Mutational analysis of a minibinder against a Paenibacillus Fur family regulator

The target is a Fur family transcriptional regulator from Paenibacillus.

Target sequence: MDQISNISQLFAAQKYKLTPQREAIVNILLDNEKDHLSVEEVYMLVKNSYPHLGLATVYRTLELLCELHIVEKMNFGDGVARYDLRGNDHSHMHHHLICSVCGRLEEIKDDWLVELEKRVEREYGFNVTDHRLDFKGTYDTCKRTGCKKEKANKAVS

Starting sequence of the 63-residue minibinder: MSAEELYARVRRMSAAEFQRFMLRLLRRFKRAARRSGADEDYAEEALDRLMDLLFEVRQERRQ

All structures and changes in binding described here are computed predictions, not laboratory measurements.

The first trial, F18W/Q59Y, is predicted to stabilize the complex relative to the starting design. In binder helix 2, Phe18 only grazes target Tyr59, whereas Trp18 lies against target Glu40 and hydrogen-bonds to it. In helix 3, the new binder Tyr59 meets the same glutamate more fully than Gln59 does. Binder Gln19 also gains a hydrogen bond to target Glu40 and binder Met51 reaches target Leu55, while binder Leu23 loses target Glu63. The indole NH plausibly suits the carboxylate, although the two mutations are not separated. This variant becomes the current lead.

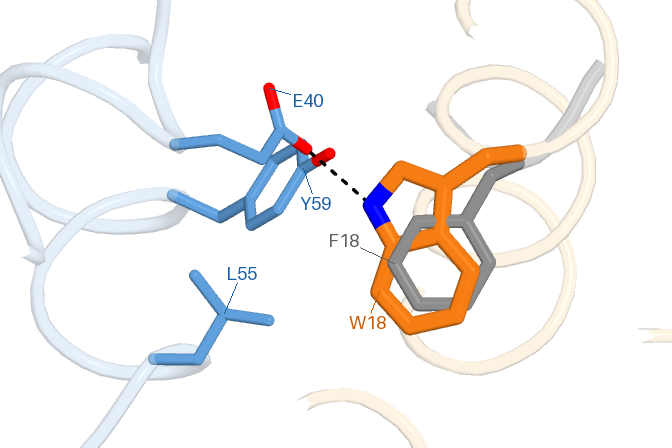
F18W is shown near target Glu40, Leu55 and Tyr59, with the old side chain in gray, the new one in orange and target residues in blue. Only one of the repeated predictions is pictured each time, with dashes for its possible hydrogen bonds; the text counts only contacts that most of the models share.

With Q19E/L26A in trial 2, predicted affinity falls sharply. In the current lead, binder Gln19 hydrogen-bonds to target Glu40 and the backbone of target Ala81, and binder Leu26 rests against target Tyr59 and Arg60. The variant cannot be placed reliably on the target. Glutamate would replace a hydrogen-bond donor with a negative charge beside target Glu40, and alanine would remove nonpolar surface, so either helix 2 mutation could be responsible.

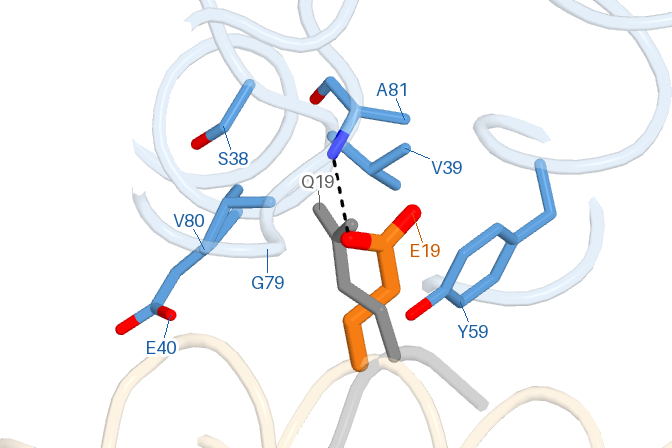
Q19E is shown with surrounding target residues, including Glu40, Tyr59, Val80 and Ala81.

Trial 3, W18F/M51Q, greatly underperforms the current lead in silico and yields no dependable binding mode. Phenylalanine cannot make the hydrogen bond from binder Trp18 to target Glu40. In helix 3, glutamine puts a polar amide where binder Met51 covers target Leu55, Ala56 and Tyr59. Because the starting design forms a defined interface with Phe18, M51Q is the likelier main cause, though it is not tested alone.

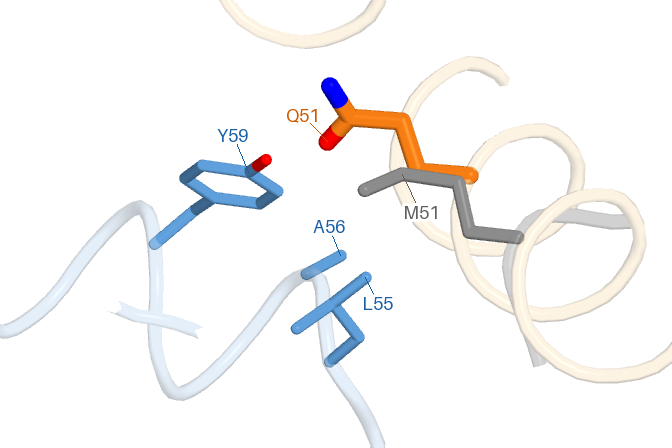
M51Q is shown with target Leu55, Ala56 and Tyr59.

In trial 4, L23F/R58F is predicted to be helpful. Binder Leu23 contacts target Tyr59, and Phe23 keeps that contact while extending to target Glu63. Position 58 in binder helix 3 has no persistent target contact as either arginine or phenylalanine, although the neighboring binder Tyr59 shifts from target Glu40 to Met44. Broader coverage by the Phe23 ring is a reasonable explanation, but an indirect effect of Phe58 cannot be excluded. Both mutations are carried forward.

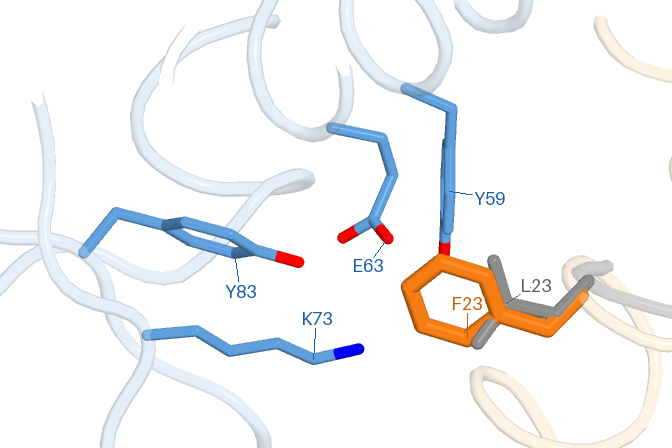
L23F is shown with target Tyr59, Glu63, Lys73 and Tyr83.

Trial 5 introduces D48W, which is predicted to destabilize the complex strongly. Asp48 in binder helix 3 touches target Ala56 and forms a salt bridge with target Arg60. Trp48 gives up the salt bridge and spreads over target Leu55, Ala56 and Tyr59. Despite some new contacts elsewhere, binder Met22, Phe23 and Met51 lose their contacts with target Tyr59, Glu63 and Leu55, respectively. The bulky indole appears to compete for a surface that other binder residues already cover.

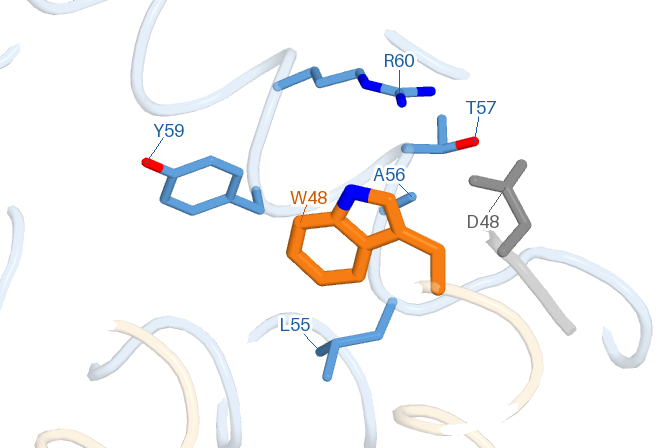
D48W is shown with target Leu55, Ala56, Thr57, Tyr59 and Arg60.

Q19A/F55Y, in trial 6, is predicted to be very harmful, and its position on the target is uncertain. Alanine cannot make the hydrogen bonds from binder Gln19 to target Glu40 and Ala81. Phe55 in binder helix 3 sits among target Glu40, Tyr43, Met44 and Leu55, where an added hydroxyl might be crowded or lack a partner. The two effects cannot be told apart.

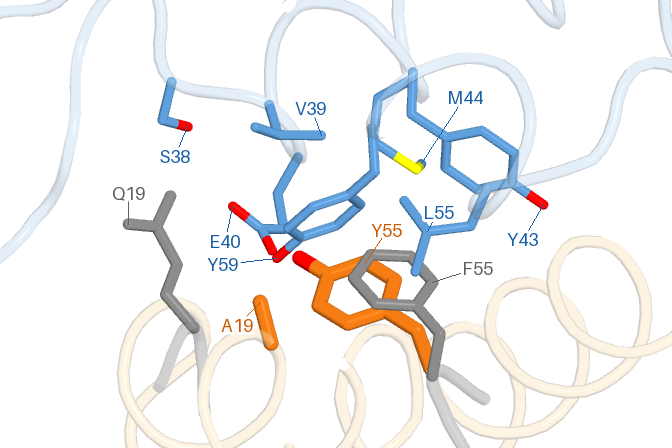
Q19A/F55Y is overlaid on the earlier design's pose, near target residues including Glu40, Tyr43, Met44 and Leu55.

Predicted affinity falls with A15P/W18F in trial 7. Position 15 in binder helix 2 only brushes target Val80, whether alanine or proline. Phe18 lacks the hydrogen bond of binder Trp18 and makes only marginal contact with target Glu40. Binder Met51 also loses target Leu55, and binder Tyr59 loses target Met44. These changes point to the value of the indole, although proline may itself disturb the helix.

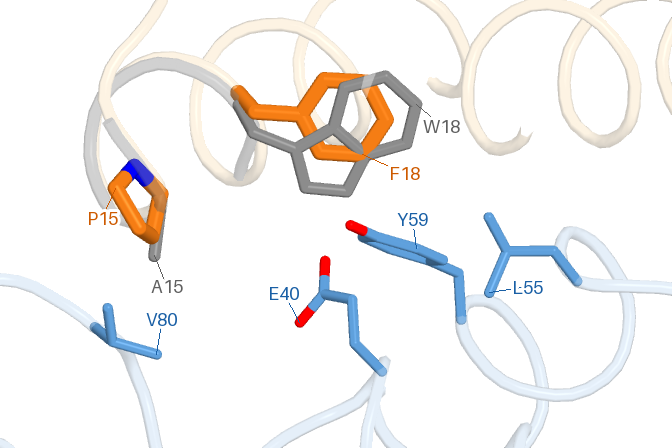
A15P/W18F is shown with target Glu40, Leu55, Tyr59 and Val80.

Trial 8, D48N, outperforms the current lead in silico. Binder Asn48 loses the aspartate's salt bridge to target Arg60 but settles against target Gly54 and Ala56. It hydrogen-bonds to the backbone of target Leu55, Ala56 and Thr57, and to the Thr57 side chain. These residues begin a target helix, where exposed backbone groups probably suit a compact amide that both donates and accepts hydrogen bonds. Target Arg60 gains a salt bridge with binder Glu40 and a contact with binder Leu26, while binder Glu44 gains a hydrogen bond to target Thr57. Taken with D48W, this suggests that a close polar fit matters more here than charge or bulk. D48N joins the current lead.

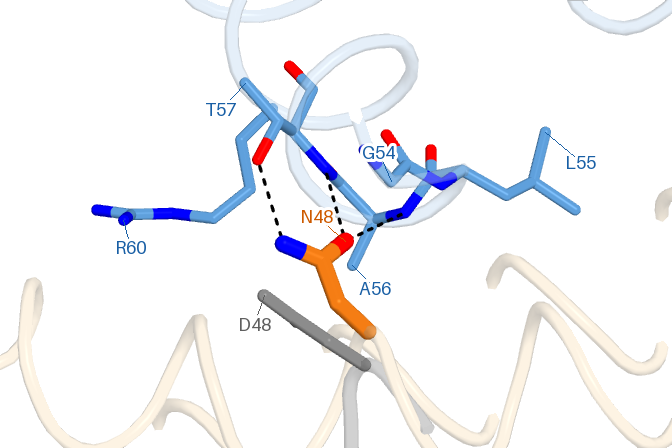
D48N is shown with target Gly54, Leu55, Ala56, Thr57 and Arg60.

K30E, in trial 9, leaves predicted affinity essentially unchanged. Lys30 in binder helix 2 places a positive charge near target Arg60, and Glu30 turns that pairing into a salt bridge. The contacts do not explain the lack of benefit, although the arginine may already be well served by binder Glu40 and Glu44. The mutation is not kept.

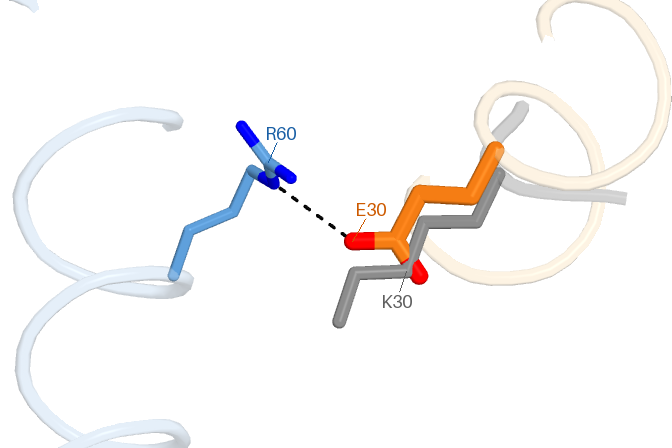
K30E is shown with target Arg60.

In trial 10, A15G/E40V is predicted to destabilize the complex severely, and no reliable arrangement of the chains emerges. In the current lead, binder Ala15 scarcely reaches target Val80, while Glu40 in binder helix 3 pairs with target Arg60. Valine cannot form that salt bridge. Both new residues also favor helices less than those they replace, so the binder's own structure may suffer.

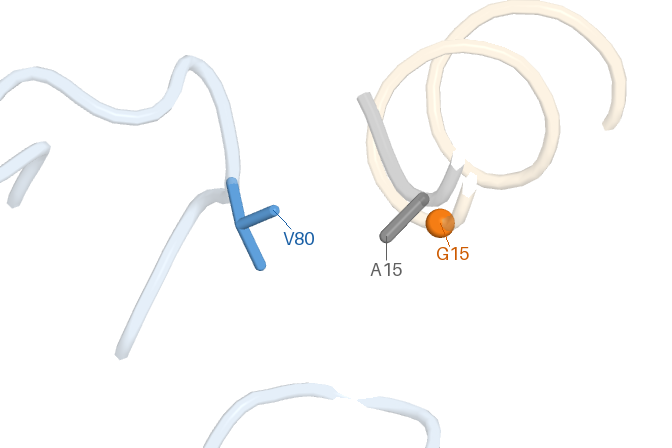
A15G is overlaid on the earlier design's pose, beside target Val80.

Trial 11, W18F/E40P, underperforms in silico. Binder Phe18 still lies against target Glu40 but lacks the tryptophan's hydrogen bond, and binder Pro40 loses the salt bridge to target Arg60. Binder Glu44 no longer rests against target Thr57, though binder Gln19 gains contact with target Tyr59. Either mutation may contribute. Because this variant keeps a defined interface, loss of the salt bridge alone probably does not account for the larger decline in trial 10.

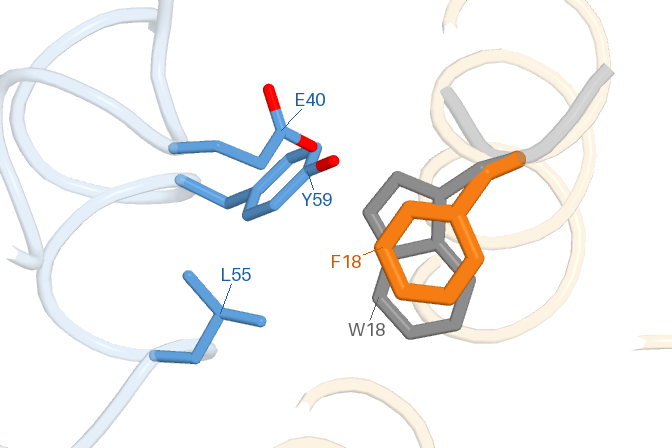
W18F is shown with target Glu40, Leu55 and Tyr59.

F29G is predicted to be harmless in trial 12, with no clear gain. Neither residue at this helix 2 position makes lasting contact with the target. Target Ala56 gains a contact with binder Leu26 and loses one with binder Leu47, changes that may offset each other. The current lead retains Phe29.

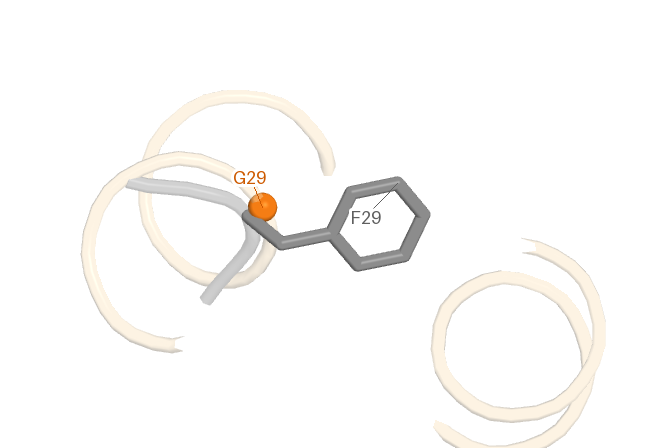
F29G is shown, with no target residue close enough to be drawn.

Trial 13 combines M22L/L47F, and predicted affinity falls steeply. In the current lead, Met22 in binder helix 2 meets target Tyr59, and Leu47 in helix 3 meets target Ala56. The variant has no trustworthy modelled interface. Branched leucine may fit less well than flexible methionine, or phenylalanine may be too large to sit against the target helix.

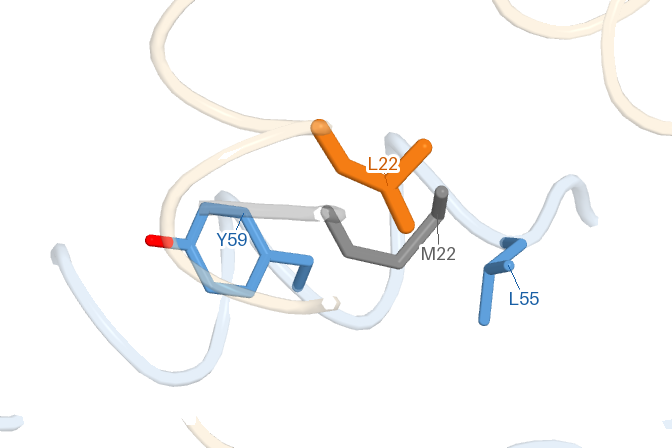
M22L is shown with target Leu55 and Tyr59.

The single mutation M22Y, in trial 14, is predicted to be highly harmful. The contact between binder Met22 and target Tyr59 gives way to an ill-defined binding mode. Here the effect belongs to position 22 alone, which suggests that the site accommodates a slender, flexible chain better than a rigid ring. That reading is also compatible with the leucine variant.

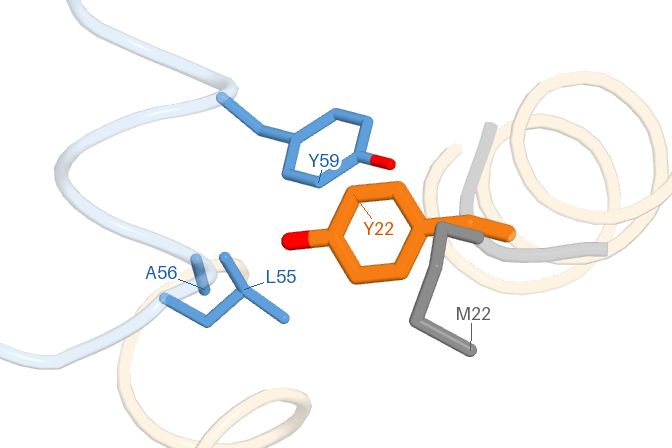
M22Y is overlaid on the earlier design's pose, with target Leu55, Ala56 and Tyr59.

In trial 15, L47F/Q63P underperforms by a wide margin in silico and cannot be positioned with confidence. Gln63 is the binder's last residue and has no stable target contact, whereas binder Leu47 touches target Ala56. L47F is shared with trial 13, making crowding by the ring the more plausible cause, although neither trial isolates it.

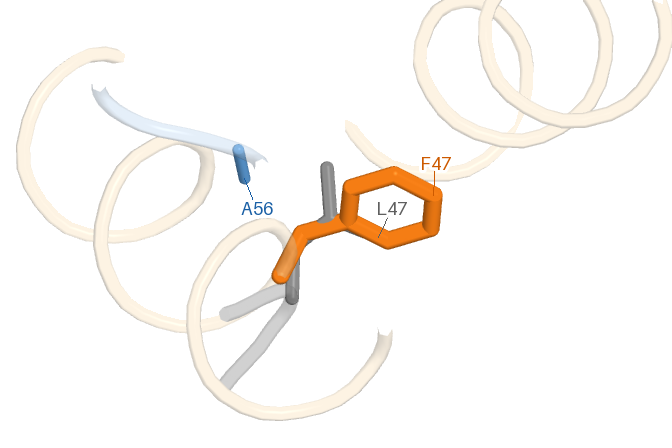
L47F is overlaid on the earlier design's pose, beside target Ala56.

Trial 16, A16R/E40N, is predicted to destabilize the complex greatly, leaving its geometry unresolved. Ala16 in binder helix 2 sits against Gly79 in a target loop, a close approach that may leave little room for arginine. Asparagine at binder position 40 also removes the charge that pairs with target Arg60. Their separate contributions are unknown.

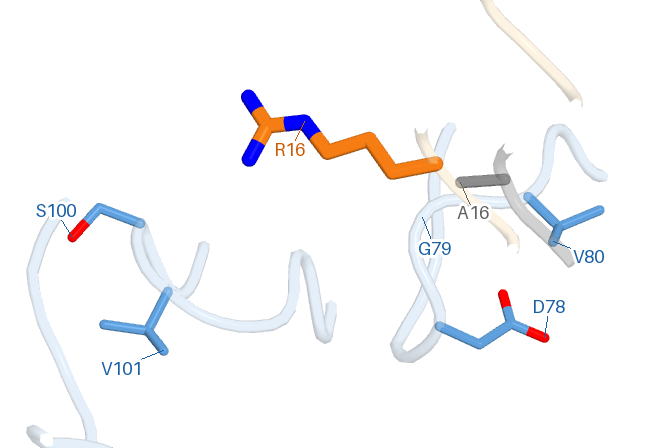
A16R is shown with nearby target residues, including Asp78, Gly79 and Val80.

With A15P/F23Y in trial 17, predicted affinity falls far below that of the current lead, and no convincing bound structure results. Binder Phe23 lies against target Tyr59, Glu63 and Lys73, where an extra hydroxyl may not fit. A15P is compatible with a defined interface in trial 7, so suspicion falls more on F23Y, though the background differs.

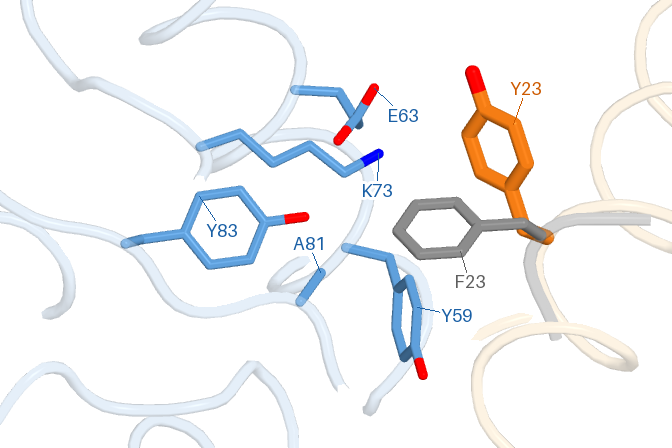
F23Y is overlaid on the earlier design's pose, with target Tyr59, Glu63, Lys73, Ala81 and Tyr83.

Trial 18, A46M, is predicted to be neutral. Neither alanine nor methionine at this position in binder helix 3 engages the target consistently, which probably explains the tolerance. The mutation is not adopted.

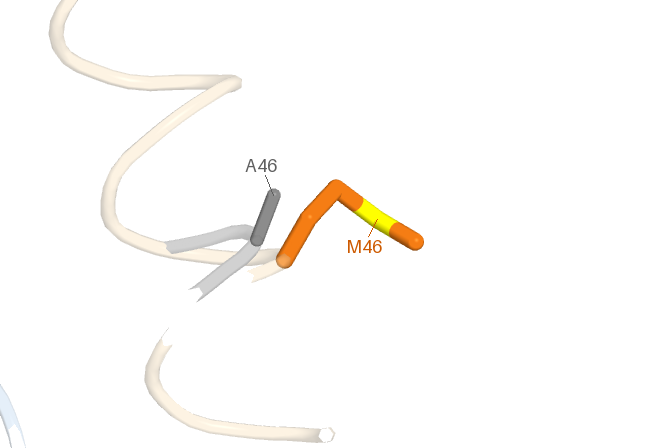
A46M is shown, with no target residue near enough to be drawn.

The best design overall is the one from trial 8, carrying F18W/L23F/D48N/R58F/Q59Y. It far outperforms the starting design in silico, and its interface is predicted with confidence.

Final sequence: MSAEELYARVRRMSAAEWQRFMFRLLRRFKRAARRSGADEDYAEEALNRLMDLLFEVFYERRQ

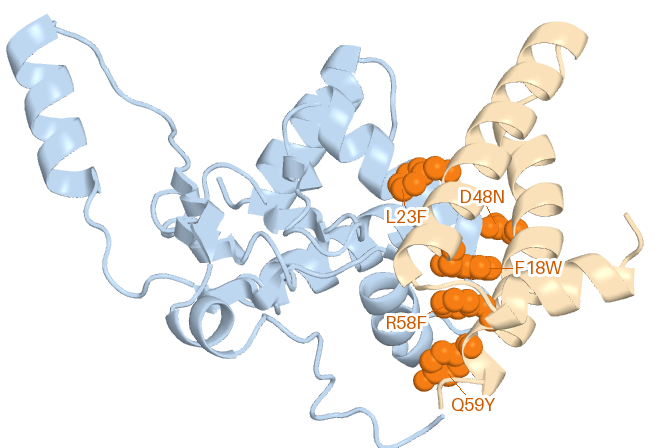
The whole final complex is shown with the target in pale blue, the binder in pale orange and the side chains that differ from the start as orange spheres.

The predictions favor a binder that covers the target surface around Leu55, Ala56 and Tyr59 with closely fitted nonpolar side chains. Binder Met22, Leu47 and Met51 supply aliphatic contacts there. Binder Phe23 extends an aromatic ring toward target Glu63 and Lys73, and binder Phe55 and Tyr59 reach target Met44. Around this patch, they favor well-placed hydrogen bonds: a small neutral amide at binder position 48 for the start of the target helix, an indole at 18 for target Glu40, and glutamine at 19 for target Glu40 and the Ala81 backbone. Of the retained mutations, only D48N is shown to help on its own. Acidic binder residues at 40 and 44 pair with target Arg60, and another at 30 brings no predicted gain.

The predictions argue most directly against large aromatic side chains at binder positions 22 and 48. With less certainty, because the mutations come in pairs, they also disfavor added bulk at 16 and 47, a polar residue at 51, ring hydroxyls at 23 and 55, truncation of Leu26, replacement of binder Glu40, and loss of the hydrogen-bond donors at 18 and 19.